The target is a DUF1330 domain-containing protein from Pseudomonadota.

Target sequence: MPKAYWIARVNVSDPQAYAGYMALGPAALIAGGGTLLSRGGRSVALEGPEPSERTVVIEFPSMEAAQACHDSPAYRAAREKRHGAAEVEILIVEGLD

Starting antibody Fv, numbered sequentially along each chain: VH: QVQLVQSGAEVKKPGSSVKVSCKASGGLSKNAFNSWVRQAPGQGLEWMGWILLILRMENYAQKFQGRVIITADESSNTAYMELNSLKSEDTAVYYCAKWEVEVPEEEEELDDEDRDIWGQGTMVTVSS VL: DIVLTQTPLSLPVSLGDQASISCRSSQSVVGSNGETRFHWYLQKPGQSPKLLIYKVSNRASGVPDRFSGSGSGTDFTLKISRVEAEDLGVYFCSQDGKGSETTFGAGTKLELK

This is the structural model for those sequences.
């Protein structure tokens, strides 16, 4: 089965509240089968608009695993902690092979 | 327990820079603001900025934007504050502080004894 | 910027007196998660500041129960029911409300007389 890549772009408006998400979010993603490839690492816009403040890249064993993780009770609990604290865009994309 | 130990007093000329260190004996906390506050002689407290390692994020007071750089070296458990283009008005005691980030409900059952920890302060004198 | 206006700036007391210090915020200090991020610090002579009260009314570890904080909206109060000698110093209100910036009030010097 092809891998899947969860790509998040995050602009934090309330760092204190968003740090609460960081206490739960990564654990929920790992429990759902995610492997963190990049988490808020340095980013550079080569073409197009400036990158978001944070970019997160996570590898999952499949598209279905990534979707199931996003819908899991553990991730939903983590997601509540970031409500109102950041602008978050998440997509998942199927990889090659 | 965690202690914050700051570098010694400095005397500087106008136009120069100062870099104050803050070593955390228990290691730099990723879940805390590593904050910098100054106090001019006989004056109140003035927040300068912080670094928050769990988010790899820095934030600076507008007054200091462009003059202050806050960094951390996790390998030496040391945070730094660098203030550039010094003026006589920058004569102050500079404090580093660790301010705990509020953790979710299940984490609030933890010991809350060290919600804030301050360094001893570093006197920086800018003489013309 | 959120401005904290602290009154009085000087508060002379006798030991055993009740003391009351006010702080008003120019705007809301409620964070995105609904917390009221308003705090009190004490700086004793020759010492670093120390957290006294956090999030309006919670006493920090080791703070005696003669200290109490209260407030709602933009108006906040610190009370000391019976002033003791170790309470002398400068009291600062502080906020880190909706933004990531922290501001302090100008301070209230609690002193004998």
């Amino acid at each position: 089965m092809p891998k899947a890549y969860w790509i998040a772009r995050v602009n934090v408006s309330d760092p204190q509240a968003y740090a609460g998400y960081m206490a739960l979010g990564p654990a929920a993603l790992i429990a759902g089968g995610g492997t963190l490839l990049s988490r808020g690492g340095r980013s550079v816009a080569l073409e197009g608009p400036e990158p978001s403040e944070r970019t997160v890249v996570i590898e999952f064993p499949s598209m279905e695993a990534a979707q199931a993780c996003h819908d899991s009770p553990a991730y939903r609990a983590a997601r509540e902690k970031r409500h109102g604290a950041a602008e978050v865009e998440i997509l998942i994309v199927e990889g090659l092979d | 327990q965690v202690q914050l130990v700051q570098s010694g007093a400095e005397v500087k000329k106008p136009g120069s820079s100062v870099k104050v260190s803050c070593k955390a004996s228990g290691g730099l906390s990723k879940n805390a603001f590593n904050s910098w506050v100054r106090q001019a002689p006989g004056q109140g407290l003035e927040w300068m900025g912080w670094i928050l390692l769990i988010l790899r994020m820095e934030n600076y007071a507008q007054k200091f934007q462009g003059r202050v750089i806050i960094t951390a070296d996790e390998s030496s458990n040391t945070a730094y504050m660098e203030l550039n283009s010094l003026k006589s008005e920058d004569t102050a005691v500079y404090y580093c502080a660790k301010w705990e980030v509020e953790v979710p409900e299940e984490e609030e059952e933890l010991d809350d004894e060290d919600r804030d920890i301050w360094g001893q302060g570093t006197m920086v004198t800018v003489s013309s | 910027d959120i401005v904290l206006t602290q009154t009085p700036l000087s508060l002379p007391v006798s030991l055993g007196d009740q003391a009351s210090i006010s702080c008003r915020s120019s705007q809301s200090v409620v964070g995105s998660n609904g917390e009221t991020r308003f705090h009190w610090y004490l700086q004793k002579p020759g010492q670093s500041p120390k957290l006294l009260i956090y999030k309006v009314s919670n006493r920090a570890s080791g703070v005696p129960d003669r200290f109490s904080g209260s407030g709602s909206g933009t108006d906040f109060t610190l009370k000391i029911s019976r002033v003791e000698a170790e309470d002398l110093g400068v009291y600062f209100c502080s906020q880190d409300g909706k933004g990531s910036e922290t501001t302090f009030g100008a301070g209230t010097k609690l002193e004998l007389k």

All structures and binding outcomes described here were predicted by computation, and none was measured.

## Candidate 1: Heavy-chain I54F, light-chain D96E

In the starting design, the first parent, heavy-chain Ile54 in CDR-H2 lay against target Met22, and light-chain Asp96 in CDR-L3 grazed target Gln16. Predicted affinity was essentially unchanged, and the parent was kept. The larger Phe54 reached target Ala19 as well as Met22, while Glu96 remained marginal. Heavy-chain Pro104 lost contact with target Lys81, so gains and losses may have cancelled.

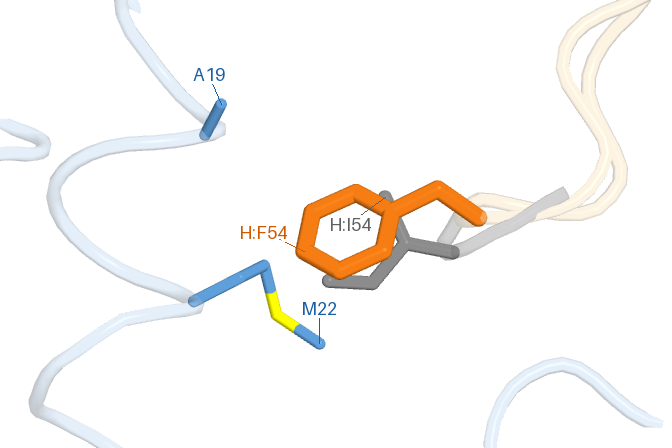
Heavy-chain I54F beside target Ala19 and Met22, with the old side chain in gray, the new one in orange and target residues in blue. Throughout, dashed lines are the polar contacts of just the one model drawn; the description keeps to bonds found in a majority of the models.

## Candidate 2: Heavy-chain F33L and E106T

Heavy-chain Phe33 in CDR-H1 rested on target Gln16, whereas Glu106 in CDR-H3 had no stable partner. The candidate was a comparable predicted binder, and neither mutation was retained. Leu33 still met Gln16, suggesting that a smaller hydrophobic group could serve there, and Thr106 also stayed clear of the target.

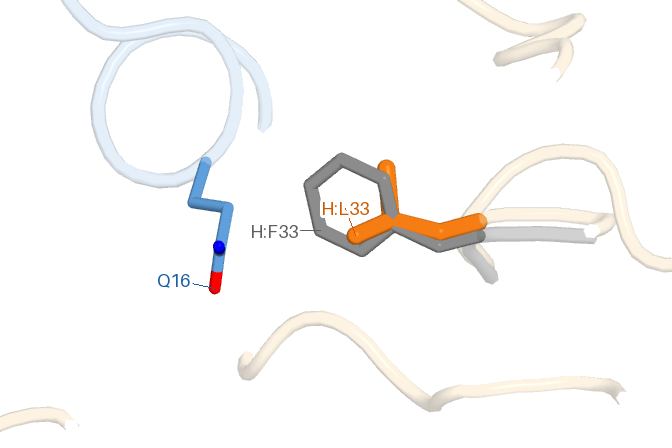
Heavy-chain F33L beside target Gln16.

## Candidate 3: Heavy-chain F33K, light-chain S32N

Heavy-chain Phe33 covered target Gln16. Light-chain Ser32 in CDR-L1 hydrogen-bonded to target Asp14, partly through backbone, and touched Gly84. Predicted affinity was far lower, so the parent stood. No reliable binding arrangement emerged. Lysine may have put a charge where hydrophobic packing was needed, or asparagine may have crowded the serine's site, but the two effects could not be separated.

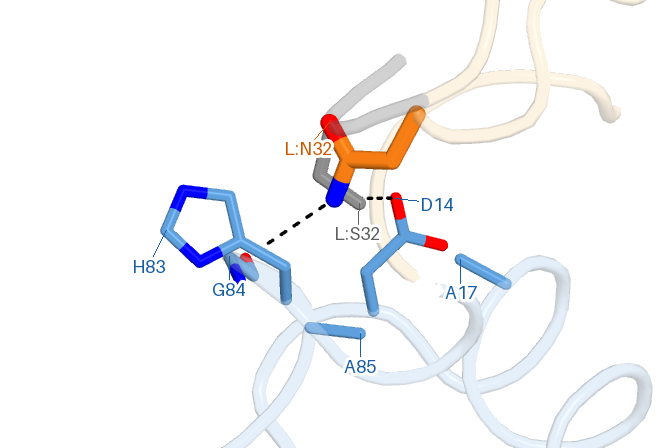
Light-chain S32N with target Asp14, Ala17, His83, Gly84 and Ala85.

## Candidate 4: Light-chain D96E and G99S

In light-chain CDR-L3, Asp96 only brushed target Gln16, and Gly99 made no lasting contact. This pair gave a better predicted binder, which became the parent. Glu96 was still peripheral, and Ser99 just reached target Ser13 and Pro15. Heavy-chain Met57 and Val103 gained contacts with target Val12 and Ala23, respectively, while Pro104 left Gly20 and Lys81. The benefit may have come from a small resettling of the interface, since neither new side chain made much contact.

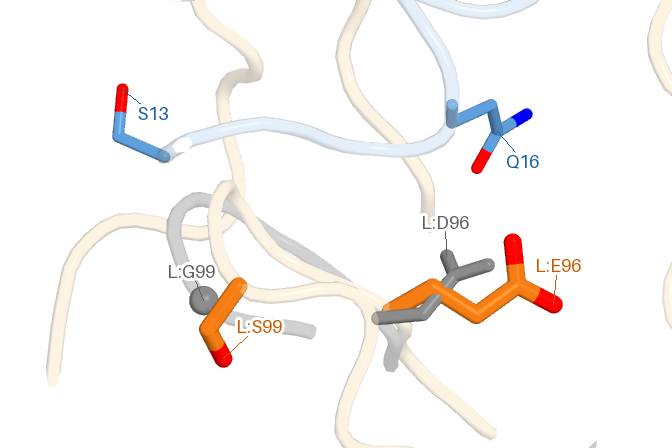
Light-chain G99S and D96E near target Ser13 and Gln16.

## Candidate 5: Heavy-chain I54F and E106L

Heavy-chain Ile54 touched target Met22, and Glu106 still lacked a partner. Predicted affinity was higher, and both mutations were carried forward. Phe54 spanned target Ala19 and Met22, Leu106 settled on Ala23, and neighbouring heavy-chain Glu105 gained contacts with Leu24 and Lys81. Covering more of this largely nonpolar helix face probably helped. I54F had brought no gain in candidate 1, which hinted at a role for Leu106, although neither mutation was tested alone.

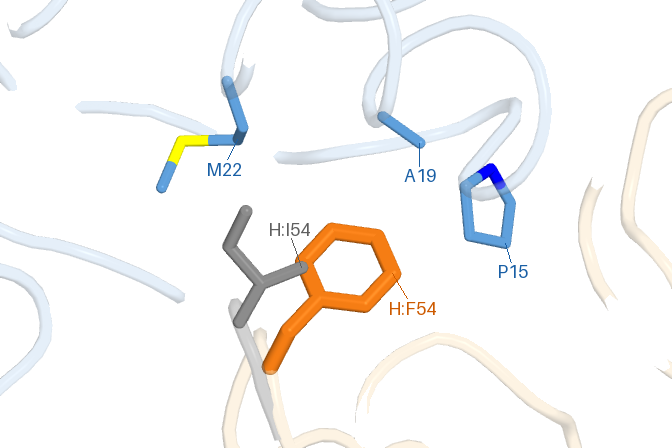
Heavy-chain I54F with target Pro15, Ala19 and Met22.

## Candidate 6: Light-chain N33I

Light-chain Asn33 in CDR-L1 sat against target Ala17. Its replacement produced a poorer predicted binder and was discarded. Ile33 scarcely reached Ala17, perhaps because its branched side chain fitted the loop less well. A nearby alanine was thus no guarantee that a more hydrophobic residue would help.

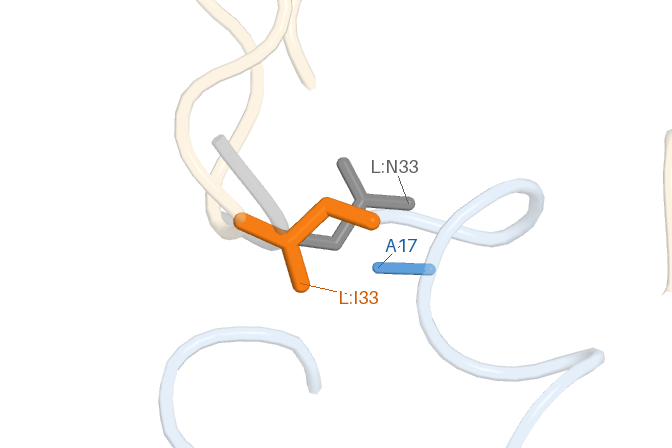
Light-chain N33I beside target Ala17.

## Candidate 7: Heavy-chain V103I, light-chain S99A

Heavy-chain Val103 in CDR-H3 contacted target Ala19, and light-chain Ser99 skimmed Ser13 and Pro15. Predicted affinity held steady, leaving the parent in place. Ile103 and Ala99 kept the same partners as their predecessors. Either both conservative mutations mattered little, or their effects offset each other.

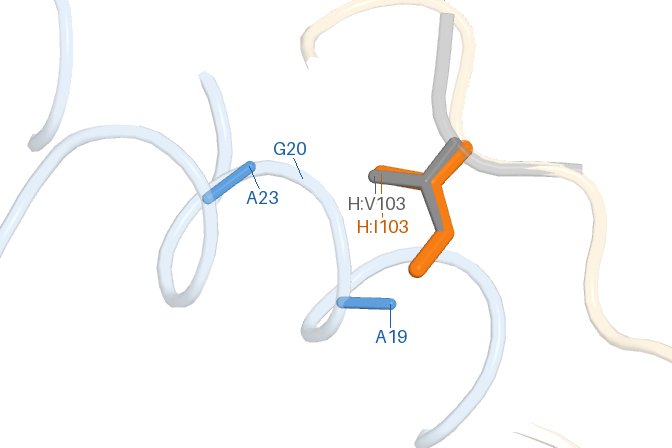
Heavy-chain V103I with target Ala19, Gly20 and Ala23.

## Candidate 8: Heavy-chain L55I

Heavy-chain Leu55 in CDR-H2 nestled among target Pro15, Tyr18 and Met22 and made a backbone hydrogen bond to Arg54. The mutation made no appreciable difference to predicted affinity and was not adopted. Ile55 preserved these interactions and added target Ala19, while heavy-chain Phe54 reached Ala23. However, heavy-chain Arg56, which gained a backbone hydrogen bond to target Arg54, also approached target Arg39. Repulsion may have offset the added contacts.

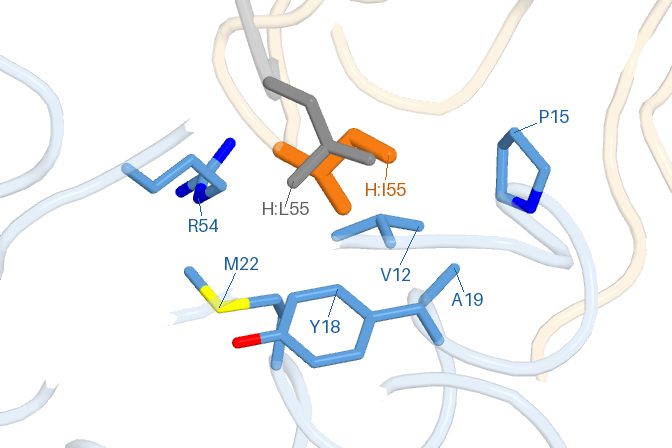
Heavy-chain L55I among target Val12, Pro15, Tyr18, Ala19, Met22 and Arg54.

## Candidate 9: Heavy-chain L55H, light-chain S100Y

Heavy-chain Leu55 occupied the patch formed by target Pro15, Tyr18 and Met22, and light-chain Ser100 in CDR-L3 hydrogen-bonded to target Gln16. Predicted affinity was lower, and the parent was retained. His55 kept Met22 and the backbone bond to Arg54 and gained a hydrogen bond to Arg39, but left Pro15 and Tyr18. Tyr100 traded the Gln16 bond for contact with Pro15, and heavy-chain Phe54 came away from Ala19 and Met22. The new contacts apparently could not compensate, though either mutation could have been responsible.

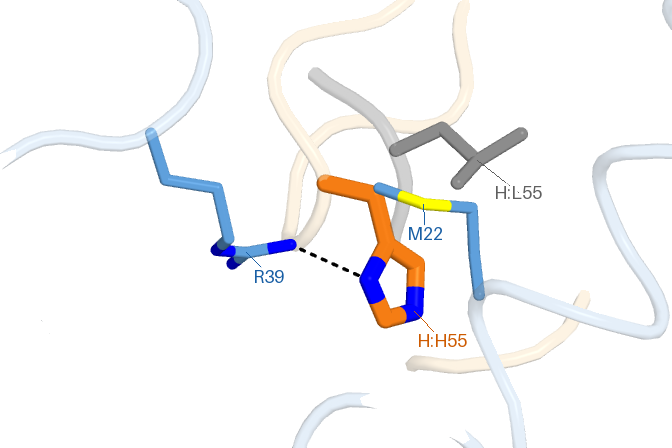
Heavy-chain L55H near target Met22 and Arg39, with the old binder superimposed on the new pose.

## Candidate 10: Heavy-chain R56Y, light-chain R37D

Heavy-chain Arg56 in CDR-H2 lay at the fringe of target Gly40, Gly41 and Arg42. Light-chain Arg37 in CDR-L1 formed a salt bridge with target Asp14 and leaned on Gln16. The result was a much poorer predicted binder, and it was set aside. The complex could not be modelled with confidence. Replacing a salt bridge with two opposed negative charges was a plausible cause, although a contribution from Tyr56 could not be excluded.

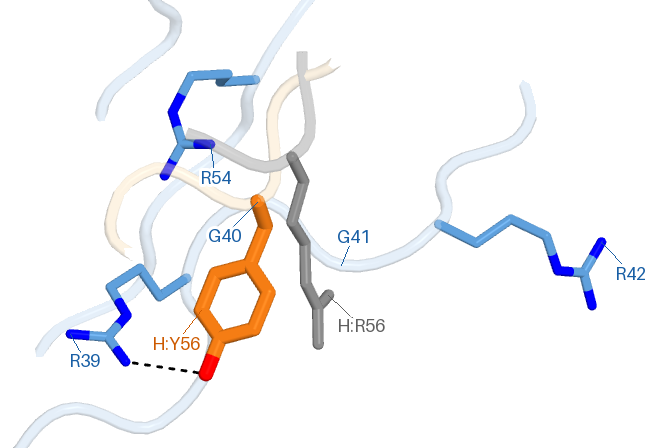
Heavy-chain R56Y with target Arg39, Gly40, Gly41, Arg42 and Arg54.

## Candidate 11: Heavy-chain L55I, light-chain S99I

Heavy-chain Leu55 contacted target Pro15, Tyr18 and Met22, while light-chain Ser99 lay at the edge of Ser13 and Pro15. Together the mutations gave lower predicted affinity, and neither was kept. Ile55 held its backbone bond but shifted from target Pro15 toward Val12 and Arg54, and Ile99 made only glancing contact. Because L55I alone had been neutral in this parent, the loss probably involved Ile99, though its own contacts did not show why.

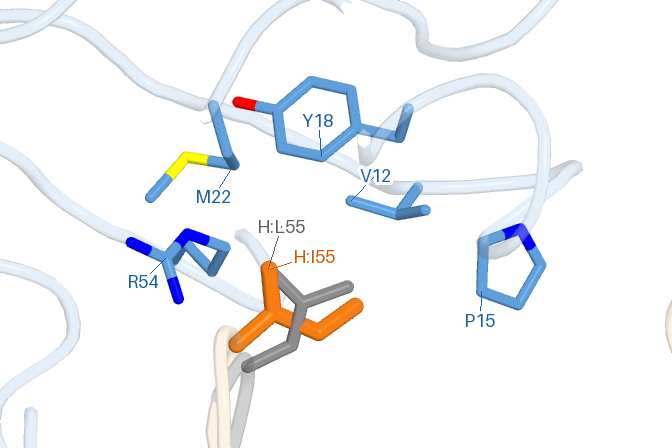
Heavy-chain L55I with target Val12, Pro15, Tyr18, Met22 and Arg54.

## Candidate 12: Heavy-chain L52F and L55I

In heavy-chain CDR-H2, Leu52 hardly reached target Pro15, while Leu55 lay against Pro15, Tyr18 and Met22. The candidate was a better predicted binder and replaced the parent. Phe52 packed against both Pro15 and Ala19. As in candidate 8, Ile55 added Ala19, heavy-chain Phe54 reached Ala23, and heavy-chain Arg56 approached target Arg39. With L55I neutral on its own, the likely source of the gain was the aromatic ring filling space that Leu52 had left open, possibly in cooperation with Ile55.

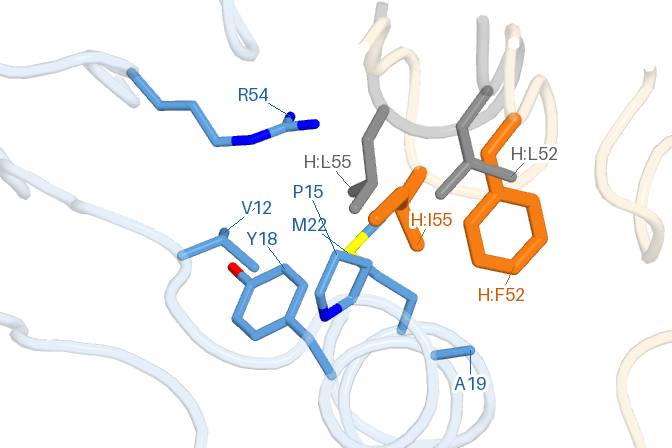
Heavy-chain L52F and L55I with target Val12, Pro15, Tyr18, Ala19, Met22 and Arg54.

## Candidate 13: Heavy-chain F52Q, light-chain E96Q

Heavy-chain Phe52 covered target Pro15 and Ala19, and light-chain Glu96 by now hydrogen-bonded to target Gln16. With both changed to glutamine, predicted affinity was lower, so the parent remained. Gln52 only grazed Ala19, Gln96 lost the hydrogen bond, and heavy-chain Glu105 withdrew from target Gly20 and Lys81. Weaker nonpolar packing and the missing bond could each have contributed.

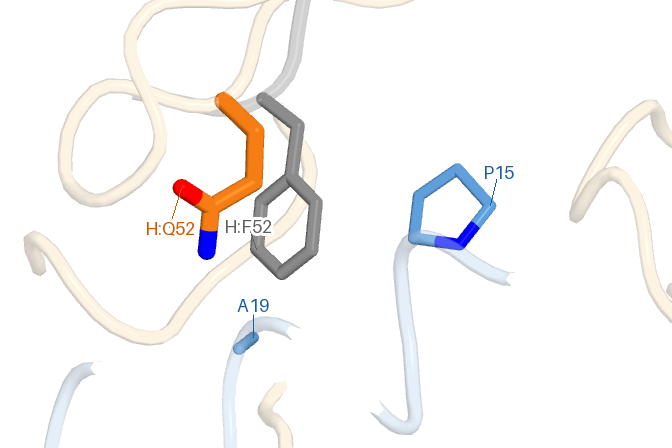
Heavy-chain F52Q beside target Pro15 and Ala19.

## Candidate 14: Heavy-chain I55V, light-chain S99R

Heavy-chain Ile55 touched target Pro15, Tyr18, Ala19 and Met22, and light-chain Ser99 remained on the margin of Ser13 and Pro15. The candidate roughly matched the parent in predicted affinity and was not taken forward. The shorter Val55 lost Pro15 and Met22 but kept Tyr18, Ala19 and the backbone bond to Arg54, which may have sufficed. Arg99 made little contact, and its apparent tolerance argued against bulk alone as the problem with Ile99.

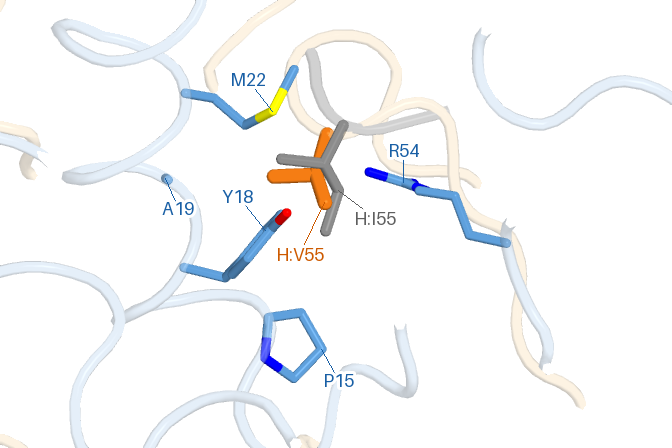
Heavy-chain I55V with target Pro15, Tyr18, Ala19, Met22 and Arg54.

## Candidate 15: Heavy-chain V103I

Heavy-chain Val103 rested on target Ala19. Lengthening it by one carbon gave higher predicted affinity, and this candidate became the parent. Ile103 had the same partner, so the contacts offered no clear explanation, although a snugger fit was possible. The neutral result in candidate 7 might have reflected the accompanying S99A or the earlier CDR-H2 sequence.

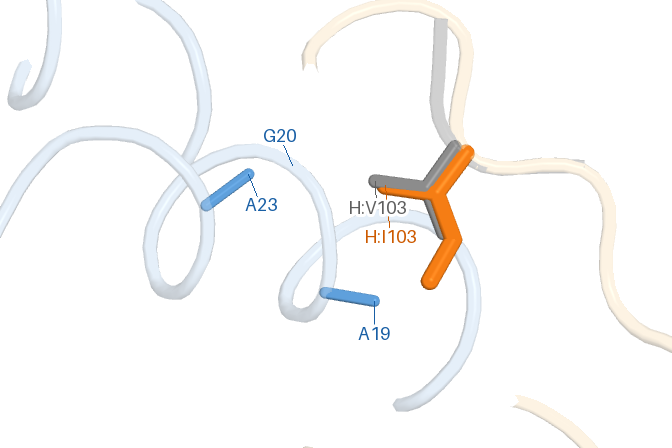
Heavy-chain V103I near target Ala19, Gly20 and Ala23.

## Candidate 16: Heavy-chain R56D, light-chain V29Y

Heavy-chain Arg56 made a backbone hydrogen bond to target Arg54 but sat near the like-charged Arg39. Light-chain Val29 in CDR-L1 had no consistent target contact. The pair yielded a better predicted binder, and both mutations were kept. Asp56 preserved the bond and removed the repulsion, without forming a salt bridge, while Tyr29 brushed target Ser13 and Asp14. Light-chain Ser99 gained a backbone-to-backbone hydrogen bond with Ser13, although light-chain Glu96 moved near the like-charged Asp14. Charge relief at position 56 plausibly helped, but was not isolated from V29Y.

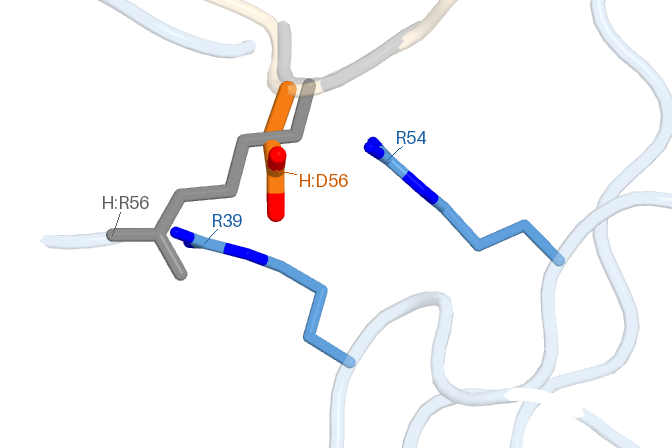
Heavy-chain R56D near target Arg39 and Arg54.

## The final design

Candidate 16 was the best overall, with a confidently modelled interface and far higher predicted affinity than the starting design. It carried heavy-chain L52F, I54F, L55I, R56D, V103I and E106L, together with light-chain V29Y, D96E and G99S.

Final sequence: VH: QVQLVQSGAEVKKPGSSVKVSCKASGGLSKNAFNSWVRQAPGQGLEWMGWIFLFIDMENYAQKFQGRVIITADESSNTAYMELNSLKSEDTAVYYCAKWEVEIPELEEELDDEDRDIWGQGTMVTVSS VL: DIVLTQTPLSLPVSLGDQASISCRSSQSYVGSNGETRFHWYLQKPGQSPKLLIYKVSNRASGVPDRFSGSGSGTDFTLKISRVEAEDLGVYFCSQEGKSSETTFGAGTKLELK

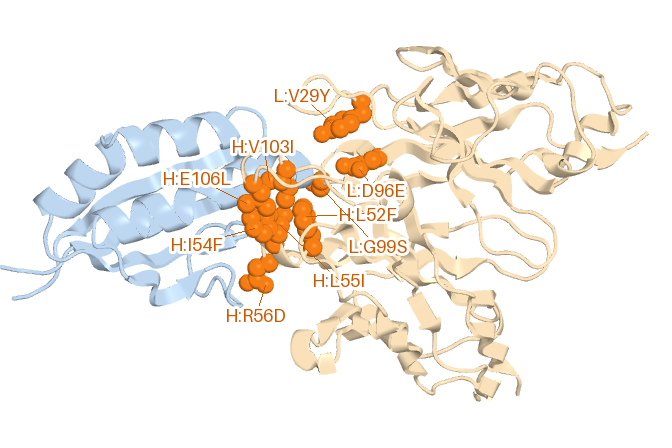
The final complex, with the target in pale blue, the binder in pale orange and side chains that differ from the start as orange spheres.

## What the target wants from a binder

The predictions favored hydrophobic coverage of the target helix bearing Pro15, Tyr18, Ala19, Met22 and Ala23. On the heavy chain, this meant aromatic rings at 52 and 54 and aliphatic side chains at 55, 103 and 106, with Phe33 and Trp50 against Pro15. Position 55 accepted leucine, isoleucine or valine, while position 103 did better with isoleucine than valine when tested alone.

Polar contacts bordered this patch. Light-chain Ser32 and Arg37 held target Asp14, light-chain Glu96 hydrogen-bonded to Gln16, and heavy-chain Glu105 paired with Lys81. Backbone hydrogen bonds linked heavy-chain positions 55 and 56 to target Arg54, and light-chain Ser99 to Ser13. Near target Arg39, the preferred design had aspartate in place of arginine at heavy-chain 56.

The predictions argued against polar or charged residues at heavy-chain 33, 52 and 55, against disturbing the light-chain partners of Asp14, and against isoleucine at light-chain 33 or 99. Of these warnings, only the one about light-chain 33 rested on a single mutation, and the others were inferred from pairs.